Target, probable N-acetyltransferase 14: MDLLLLADPSEKLIAQYLRRGDCYVAKTEDGDFVGVYVLLPTRPDTAELVNVAVDERHQGNGIGKALVLHAIDTARREGYRTIEAGTGNSSVGQLALYQKCGFRIVGVDLDFFARHYDEPIFENGIRCRDMIRMSQDL

Starting nanobody binder, numbered sequentially along the chain: QVQLQESGGGLVQAGGSLRLSCAVSGITSNDYDVYWYRQAPGKQRELVAIIYKDGDTNYADSAKGRFTISRDNTKNTVYLQMDNLKPEDTAVYYCNAVYLKELYWGQGTQVTVSS

Backbone model:
């Protein structure tokens, strides 16, 4: 739960997609959790990467990209034709990461975060308002 | 607890070969996949090769025809045979095991290819 909250501060939303999705956890050799992602089937041929988080002590060392690449491979191996992802407009690093992994921007859900969160969220000095929708054909 | 130990890295001249090993301990079955990644200084981590628990393999374009991934389930070890090495293959190579939706990482082994 704690790692999932790093990527998505809503426990309500996390609980919903944990019931339906596949959660993959990255661990150190000592058994400490260093990262997580959740892959959620949304349509018969489409999966969504709904959460990707890396522990702060391990950020910047390539684990995040490896998790996203693993999620893409997992979706391909399970027979999906499309993998989707979303990130906030303020999450510039996440936008870069997804694009480096082959995702393209395909839409914007305006005010998504304003509708789902009571408090304003800021990242990189930018108010997080919109969900940037991204996808990749498998 | 699951542990991965990479070995087999080193210094080699261009055109040479190395065989990397990823020894997996703490898993009592062969029901795991192994991914090899590499990261050169100043570059992004990239996938090199995959061997799945069912024996299927997949290779990045940069590895096709030169690298061969294999597994020995009696030793719980996955190998990456790297032939015709080029200076561009210089990187730290990491193995990653995936077992029961848990991903485990090794510490990496340095491969240096001199011209």
């Amino acid at each position: 739960m704690d790692l999932l909250l790093l990527a998505d501060p809503s426990e309500k939303l996390i609980a919903q997609y944990l019931r339906r999705g596949d959660c993959y956890v990255a661990k150190t050799e000592d058994g400490d959790f260093v990262g997580v992602y959740v892959l959620l089937p949304t349509r018969p041929d489409t999966a969504e990467l709904v959460n990707v988080a890396v522990d702060e002590r391990h950020q910047g060392n390539g684990i995040g990209k490896a998790l996203v690449l693993h999620a893409i491979d997992t979706a391909r191996r399970e027979g999906y034709r499309t993998i989707e992802a979303g990130t906030g407009n303020s999450s510039v690093g996440q936008l870069a990461l997804y694009q480096k992994c082959g995702f393209r921007i395909v839409g914007v859900d305006l005010d998504f975060f304003a509708r789902h969160y009571d408090e304003p969220i800021f990242e990189n000095g930018i108010r997080c308002r919109d969900m940037i929708r991204m996808s990749q054909d498998l | 607890q699951v542990q991965l130990q990479e070995s087999g890295g080193g210094l080699v001249q261009a055109g040479g070969s190395l065989r990397l090993s990823c020894a997996v301990s703490g898993i009592t079955s062969n029901d795991y996949d192994v991914y090899w990644y590499r990261q050169a200084p100043g570059k992004q981590r990239e996938l090199v090769a995959i061997i799945y628990k069912d024996g299927d393999t997949n290779y990045a374009d940069s590895a096709k025809g030169r690298f061969t991934i294999s597994r020995d389930n009696t030793k719980n070890t996955v190998y990456l045979q790297m032939d015709n090495l080029k200076p561009e293959d210089t990187a730290v190579y990491y193995c990653n095991a995936v077992y029961l939706k848990e991903l485990y990482w090794g510490q990496g082994t340095q491969v240096t290819v001199s011209s």

All structures and outcomes described here are computed, so each verdict reflects a predicted interface rather than a measured affinity.

## Trial 1: N58R

The binder mutation N58R, in CDR2, leaves predicted affinity essentially unchanged. Asparagine only grazes target D73, whereas arginine forms a salt bridge with it and lies against target R76 on the same helix. Repulsion from R76 may offset the new attraction. The starting design remains the running best.

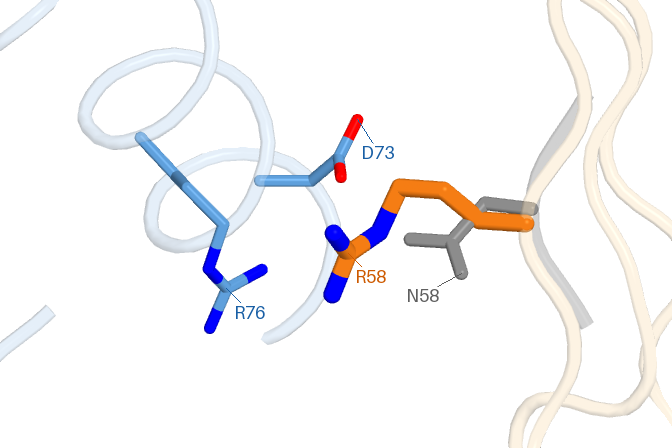
N58R beside target D73 and R76, with the old side chain in gray, the new one in orange and target residues in blue. Only one of the repeated predictions is pictured each time, with dashes for its possible hydrogen bonds; the text follows the consensus of the predictions, so the two can differ.

## Trial 2: E102I

E102I, in CDR3, is predicted to improve binding and becomes the running best. Glutamate forms a salt bridge with target K27; isoleucine gives this up but rests against both V25 and K27 on a target strand. Binder W105 also gains a backbone hydrogen bond with K27. A nonpolar, β-branched side chain plausibly suits this strand pairing better than a charged one.

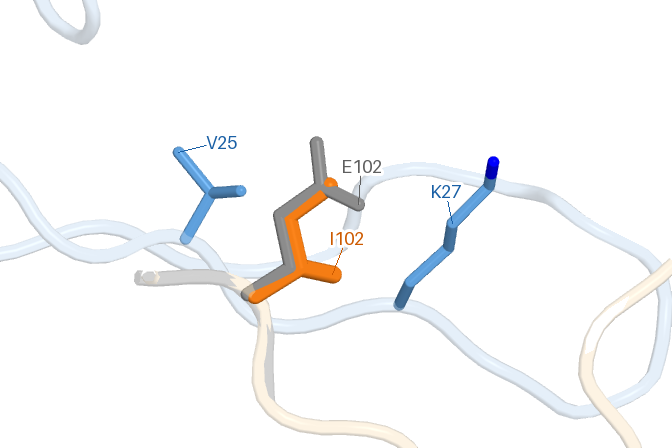
E102I beside target V25 and K27.

## Trial 3: V98Y+K101M

The CDR3 pair V98Y+K101M gives a large predicted loss and is discarded. In the running best, binder V98 contacts target Y24 and H70, while binder K101 lies against Y24 and pairs its backbone with target V25. The variant cannot be placed reliably on the target. Crowding by tyrosine or removal of the lysine charge could contribute, but the effects are not separated.

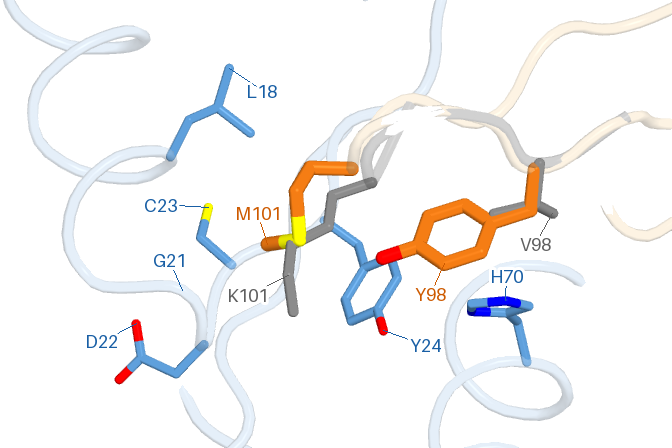
V98Y+K101M laid onto the earlier design's pose, near target D22, Y24 and H70.

## Trial 4: N58R+V98T

N58R+V98T ranks higher, and both mutations enter the running best. Binder R58 again bridges to target D73 beside R76. In CDR3, threonine gives up valine's contact with target Y24 but stays against target H70 and adds a hydrogen bond to it. Elsewhere, binder I50 meets target D73, while binder R45 loses its backbone hydrogen bond to target K65 and binder I102 leaves target V25. The earlier neutrality of N58R hints that the threonine hydroxyl helps, although V98T is not tested alone.

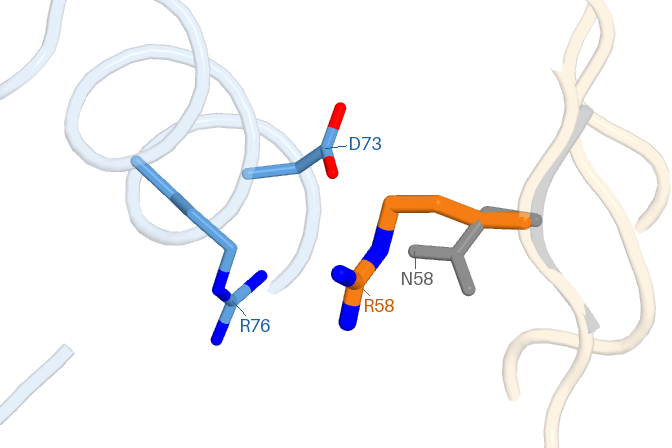
The N58R mutation of this pair, beside target D73 and R76.

## Trial 5: T98V+I102S

With T98V+I102S in CDR3, predicted affinity decreases sharply, and the running best stands. Valine regains target Y24 but cannot hydrogen-bond to target H70. Serine still touches target K27, though it offers less nonpolar surface than isoleucine. Hydrogen bonds from binder Y37 and W105 to the backbones of target A66 and K27, respectively, disappear. W105 gains contact with target A26 and I63, and binder R45 recovers its bond to target K65, apparently without compensating. Either mutation could be responsible.

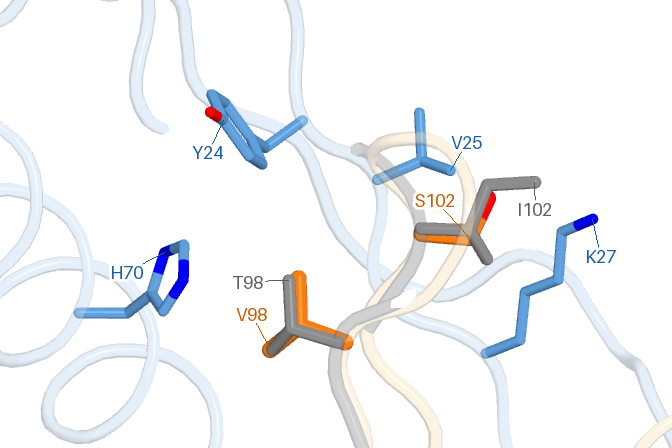
T98V+I102S with target Y24, V25, K27 and H70.

## Trial 6: I102L+L103E

I102L+L103E is computed to be strongly unfavorable and is not kept. Binder I102 rests on target K27, while binder L103 nestles among target Y24, A26 and H70 and pairs its backbone with V25 and K27. No dependable binding geometry emerges for the variant. Burying a carboxylate in the leucine's place is a plausible cause, although I102L may add to the cost.

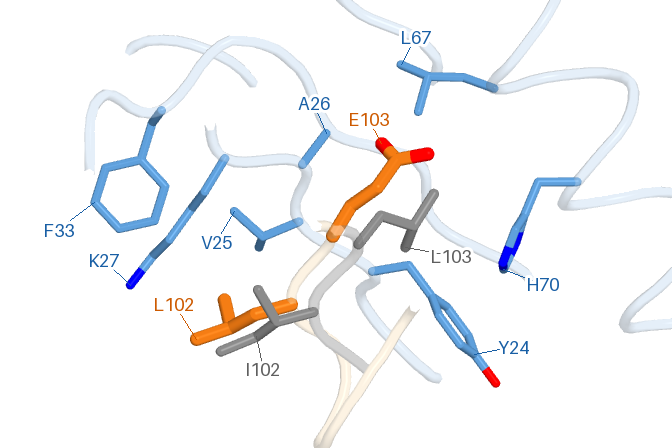
I102L+L103E laid onto the earlier design's pose, near target Y24, A26, K27 and H70.

## Trial 7: I50Y+D56I

The CDR2 mutations I50Y+D56I are predicted to impair binding and are dropped. Tyrosine contacts target D73, as isoleucine does before it. Position 56 loses its salt bridge with target R77, as does nearby binder D54. Binder D33 bridges to R77 instead, and binder L47 meets target L69. Disruption of the acidic pair around R77 may explain the result, but the added bulk at position 50 cannot be excluded.

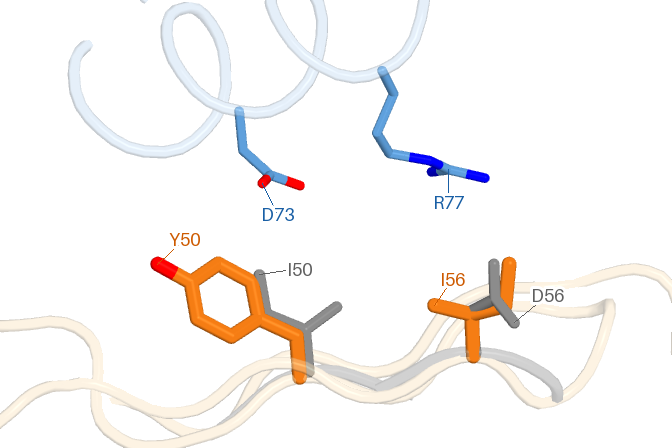
I50Y+D56I beside target D73 and R77.

## Trial 8: N30S

N30S, in CDR1, ranks about level with the running best and is not adopted. Neither asparagine nor serine makes persistent contact with the target, consistent with a mild polar exchange outside the interface.

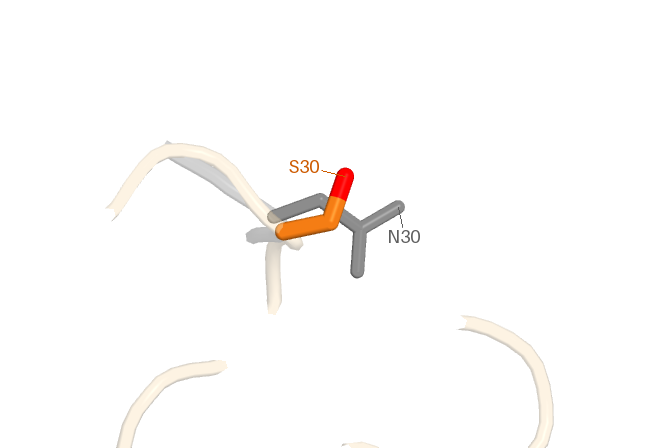
N30S, with no target residue close enough to be drawn.

## Trial 9: L103R

L103R produces a large predicted loss, leaving the running best in place. Leucine sits against target Y24, A26 and H70, whereas the arginine variant has no reliably modelled position on the target. This single mutation shows how sensitive the site is, probably because a long, charged side chain fits poorly between the target strand and helix.

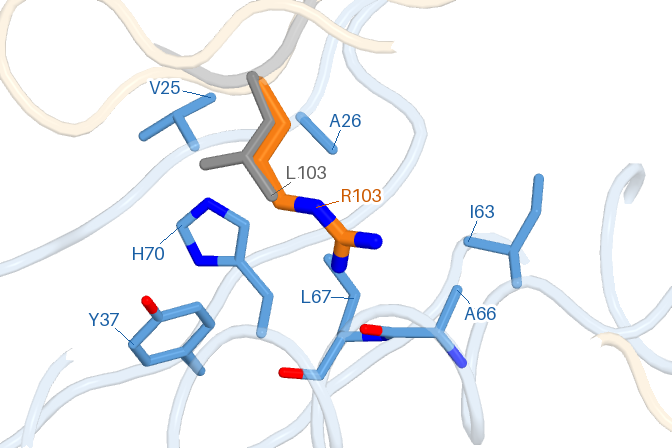
L103R laid onto the earlier design's pose, near target V25, A26, L67 and H70.

## Trial 10: Y35L

Y35L, in CDR1, ranks far lower and is rejected. Tyrosine lies against target H70 and D73 and hydrogen-bonds to D73; leucine retains only the H70 contact. The ring and hydroxyl together appear to provide the reach and polarity needed to span these neighboring turns of the helix.

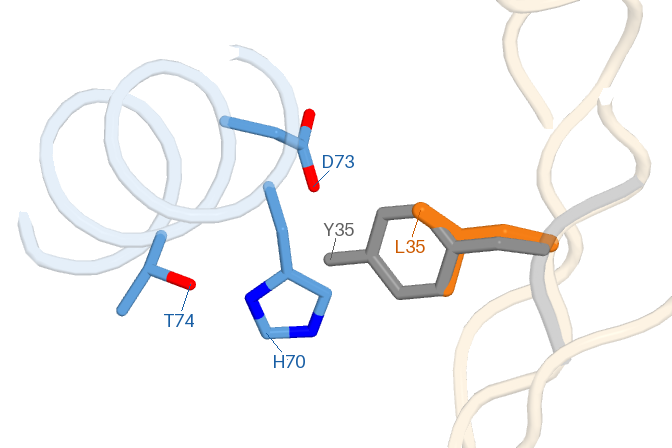
Y35L beside target H70, D73 and T74.

## Trial 11: Y52K

Predicted affinity decreases greatly with Y52K in CDR2, so the tyrosine stays. Binder Y52 hydrogen-bonds to target D73 and lays its ring against D73 and R77. Lysine could in principle pair with D73, yet the variant's placement is uncertain. Removing the ring and introducing a positive charge near R77 are both possible causes.

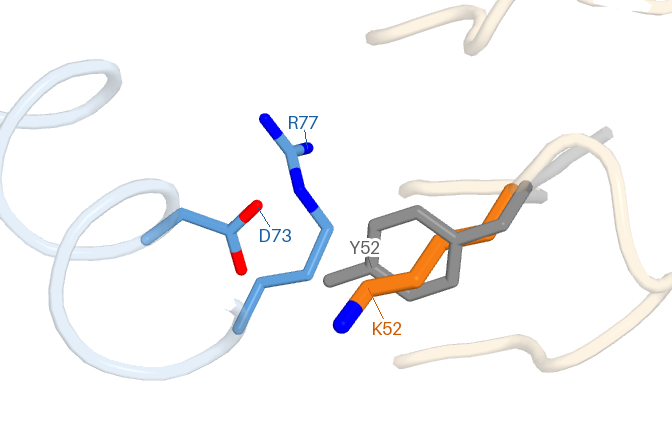
Y52K beside target D73 and R77.

## Trial 12: Y52F+N96K

Y52F+N96K is predicted to impair binding severely and is set aside. Phenylalanine lacks the hydroxyl that binder Y52 offers target D73. In CDR3, lysine adds length and charge where binder N96 only brushes target H70. The resulting complex is too uncertain for its contacts to be read, and neither mutation can be singled out.

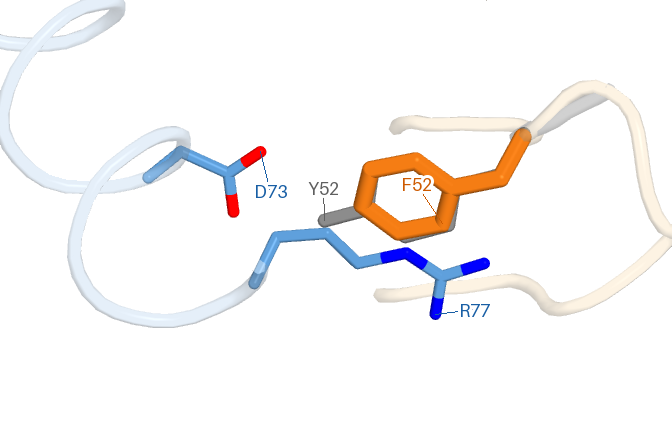
Y52F, with the variant laid onto the earlier design's pose, beside target D73 and R77.

## Trial 13: L103F

L103F is computed to be highly unfavorable and is not carried forward. Phenylalanine preserves the backbone pairing with target V25 and K27 and the contacts with A26 and H70, but exchanges target Y24 for L67. Hydrophobicity alone therefore seems insufficient: the site probably accommodates branched leucine better than a larger, flat ring.

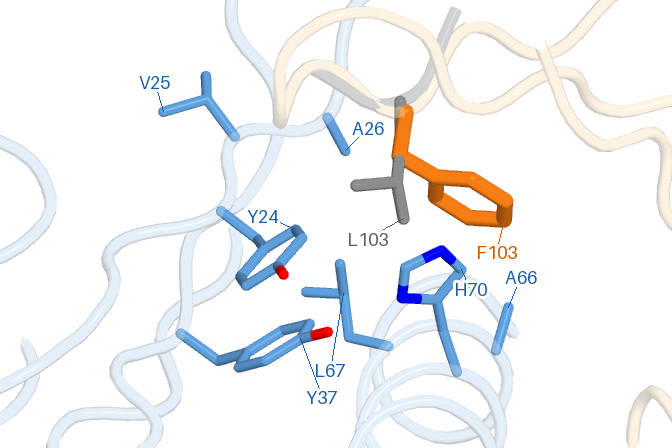
L103F among target Y24, A26, L67 and H70.

## Trial 14: N30S+L100R

N30S+L100R yields a predicted gain and becomes the running best. Neither position holds a lasting contact with the target before or after mutation, although binder R45 regains its backbone hydrogen bond to target K65. Because N30S alone is neutral on the same background, L100R in CDR3 is the likelier contributor. The contacts do not explain how it acts.

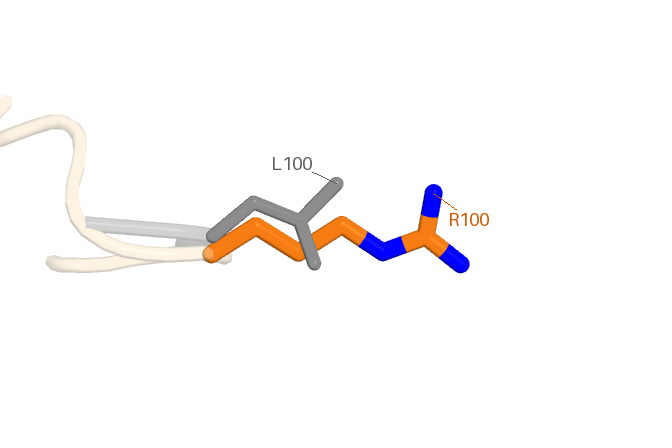
L100R, with no target residue close enough to be drawn.

## Trial 15: Y52W

Y52W ranks far below the running best and is discarded. Tryptophan stays against target R77 but loses tyrosine's contact and hydrogen bond with target D73. Binder Y35 also disengages from D73, and binder Y37 loses its hydrogen bond to the backbone of target A66. The larger ring may unsettle the binder along the helix.

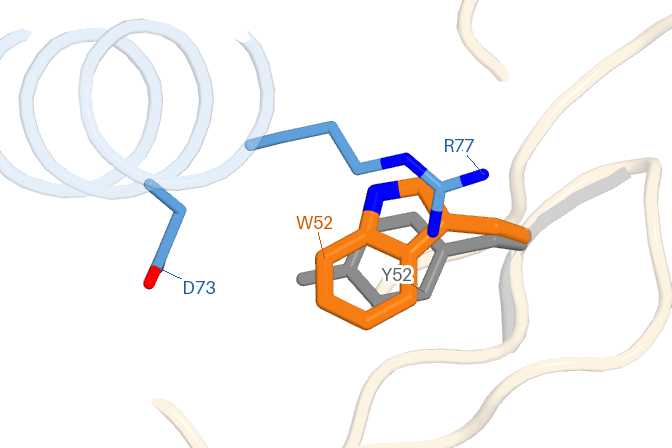
Y52W beside target D73 and R77.

## Trial 16: T98G

T98G brings a predicted loss, and threonine is retained. Without a side chain, position 98 loses both its hydrogen bond and its close contact with target H70, and binder L103 no longer meets target Y24. Glycine may also make CDR3 more flexible, loosening its fit against the strand.

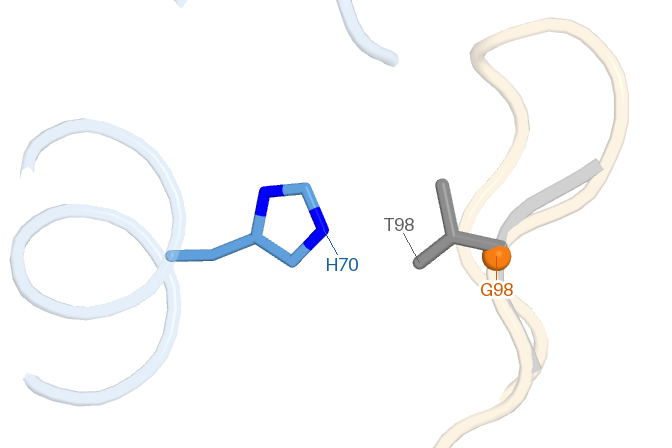
T98G beside target H70.

## Trial 17: D56I+I102L

D56I+I102L is computed to be unfavorable, and the running best is unchanged. At binder position 56, the salt bridge with target R77 gives way to a glancing contact. At position 102, isoleucine rests against target L18 and K27, whereas leucine only skims target V25. Both mutations remove interactions, so the predicted loss cannot be assigned to either alone.

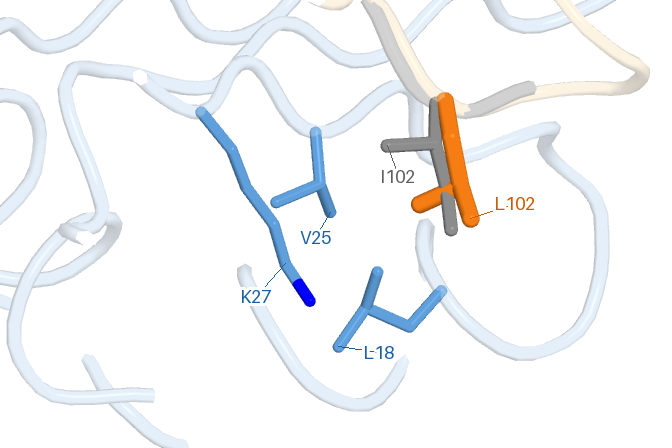
I102L near target L18, V25 and K27.

## Final design

The overall best design carries N30S+N58R+V98T+L100R+E102I. It ranks far higher than the starting nanobody, and its interface is predicted with confidence.

Final sequence: QVQLQESGGGLVQAGGSLRLSCAVSGITSSDYDVYWYRQAPGKQRELVAIIYKDGDTRYADSAKGRFTISRDNTKNTVYLQMDNLKPEDTAVYYCNATYRKILYWGQGTQVTVSS

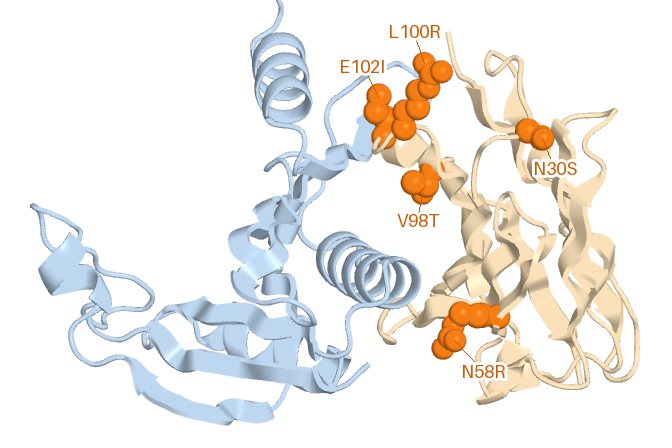
The whole final complex, with the target in pale blue, the binder in pale orange and side chains that differ from the start as orange spheres.

## What the predictions favor

Along the target strand from Y24 to K27, the predictions favor backbone pairing through binder K101, L103 and W105. Position 103 is best served by leucine, with arginine and phenylalanine each causing a large predicted loss. At position 102, nonpolar, β-branched isoleucine is preferred to glutamate, even at the cost of a salt bridge.

On the target helix bearing H70, D73 and R77, the predictions favor side chains that combine close contact with hydrogen bonding: tyrosines at binder positions 35 and 52 for D73, and a small, hydroxyl-bearing threonine at 98 for H70. Acidic binder D54 and D56 complement R77, although D56 is replaced only alongside other mutations. Binder R58 adds a salt bridge but no predicted gain alone. The binder's framework residues Y37, Q44 and R45 engage the target from N61 to A66 and remain untested, while arginine at binder position 100 appears helpful without steady contact.

The predictions argue against charge or aromatic bulk at binder position 103, glycine at 98, and replacements of Y35 or Y52 that give up the hydrogen bond to target D73, even when the new side chain is aromatic.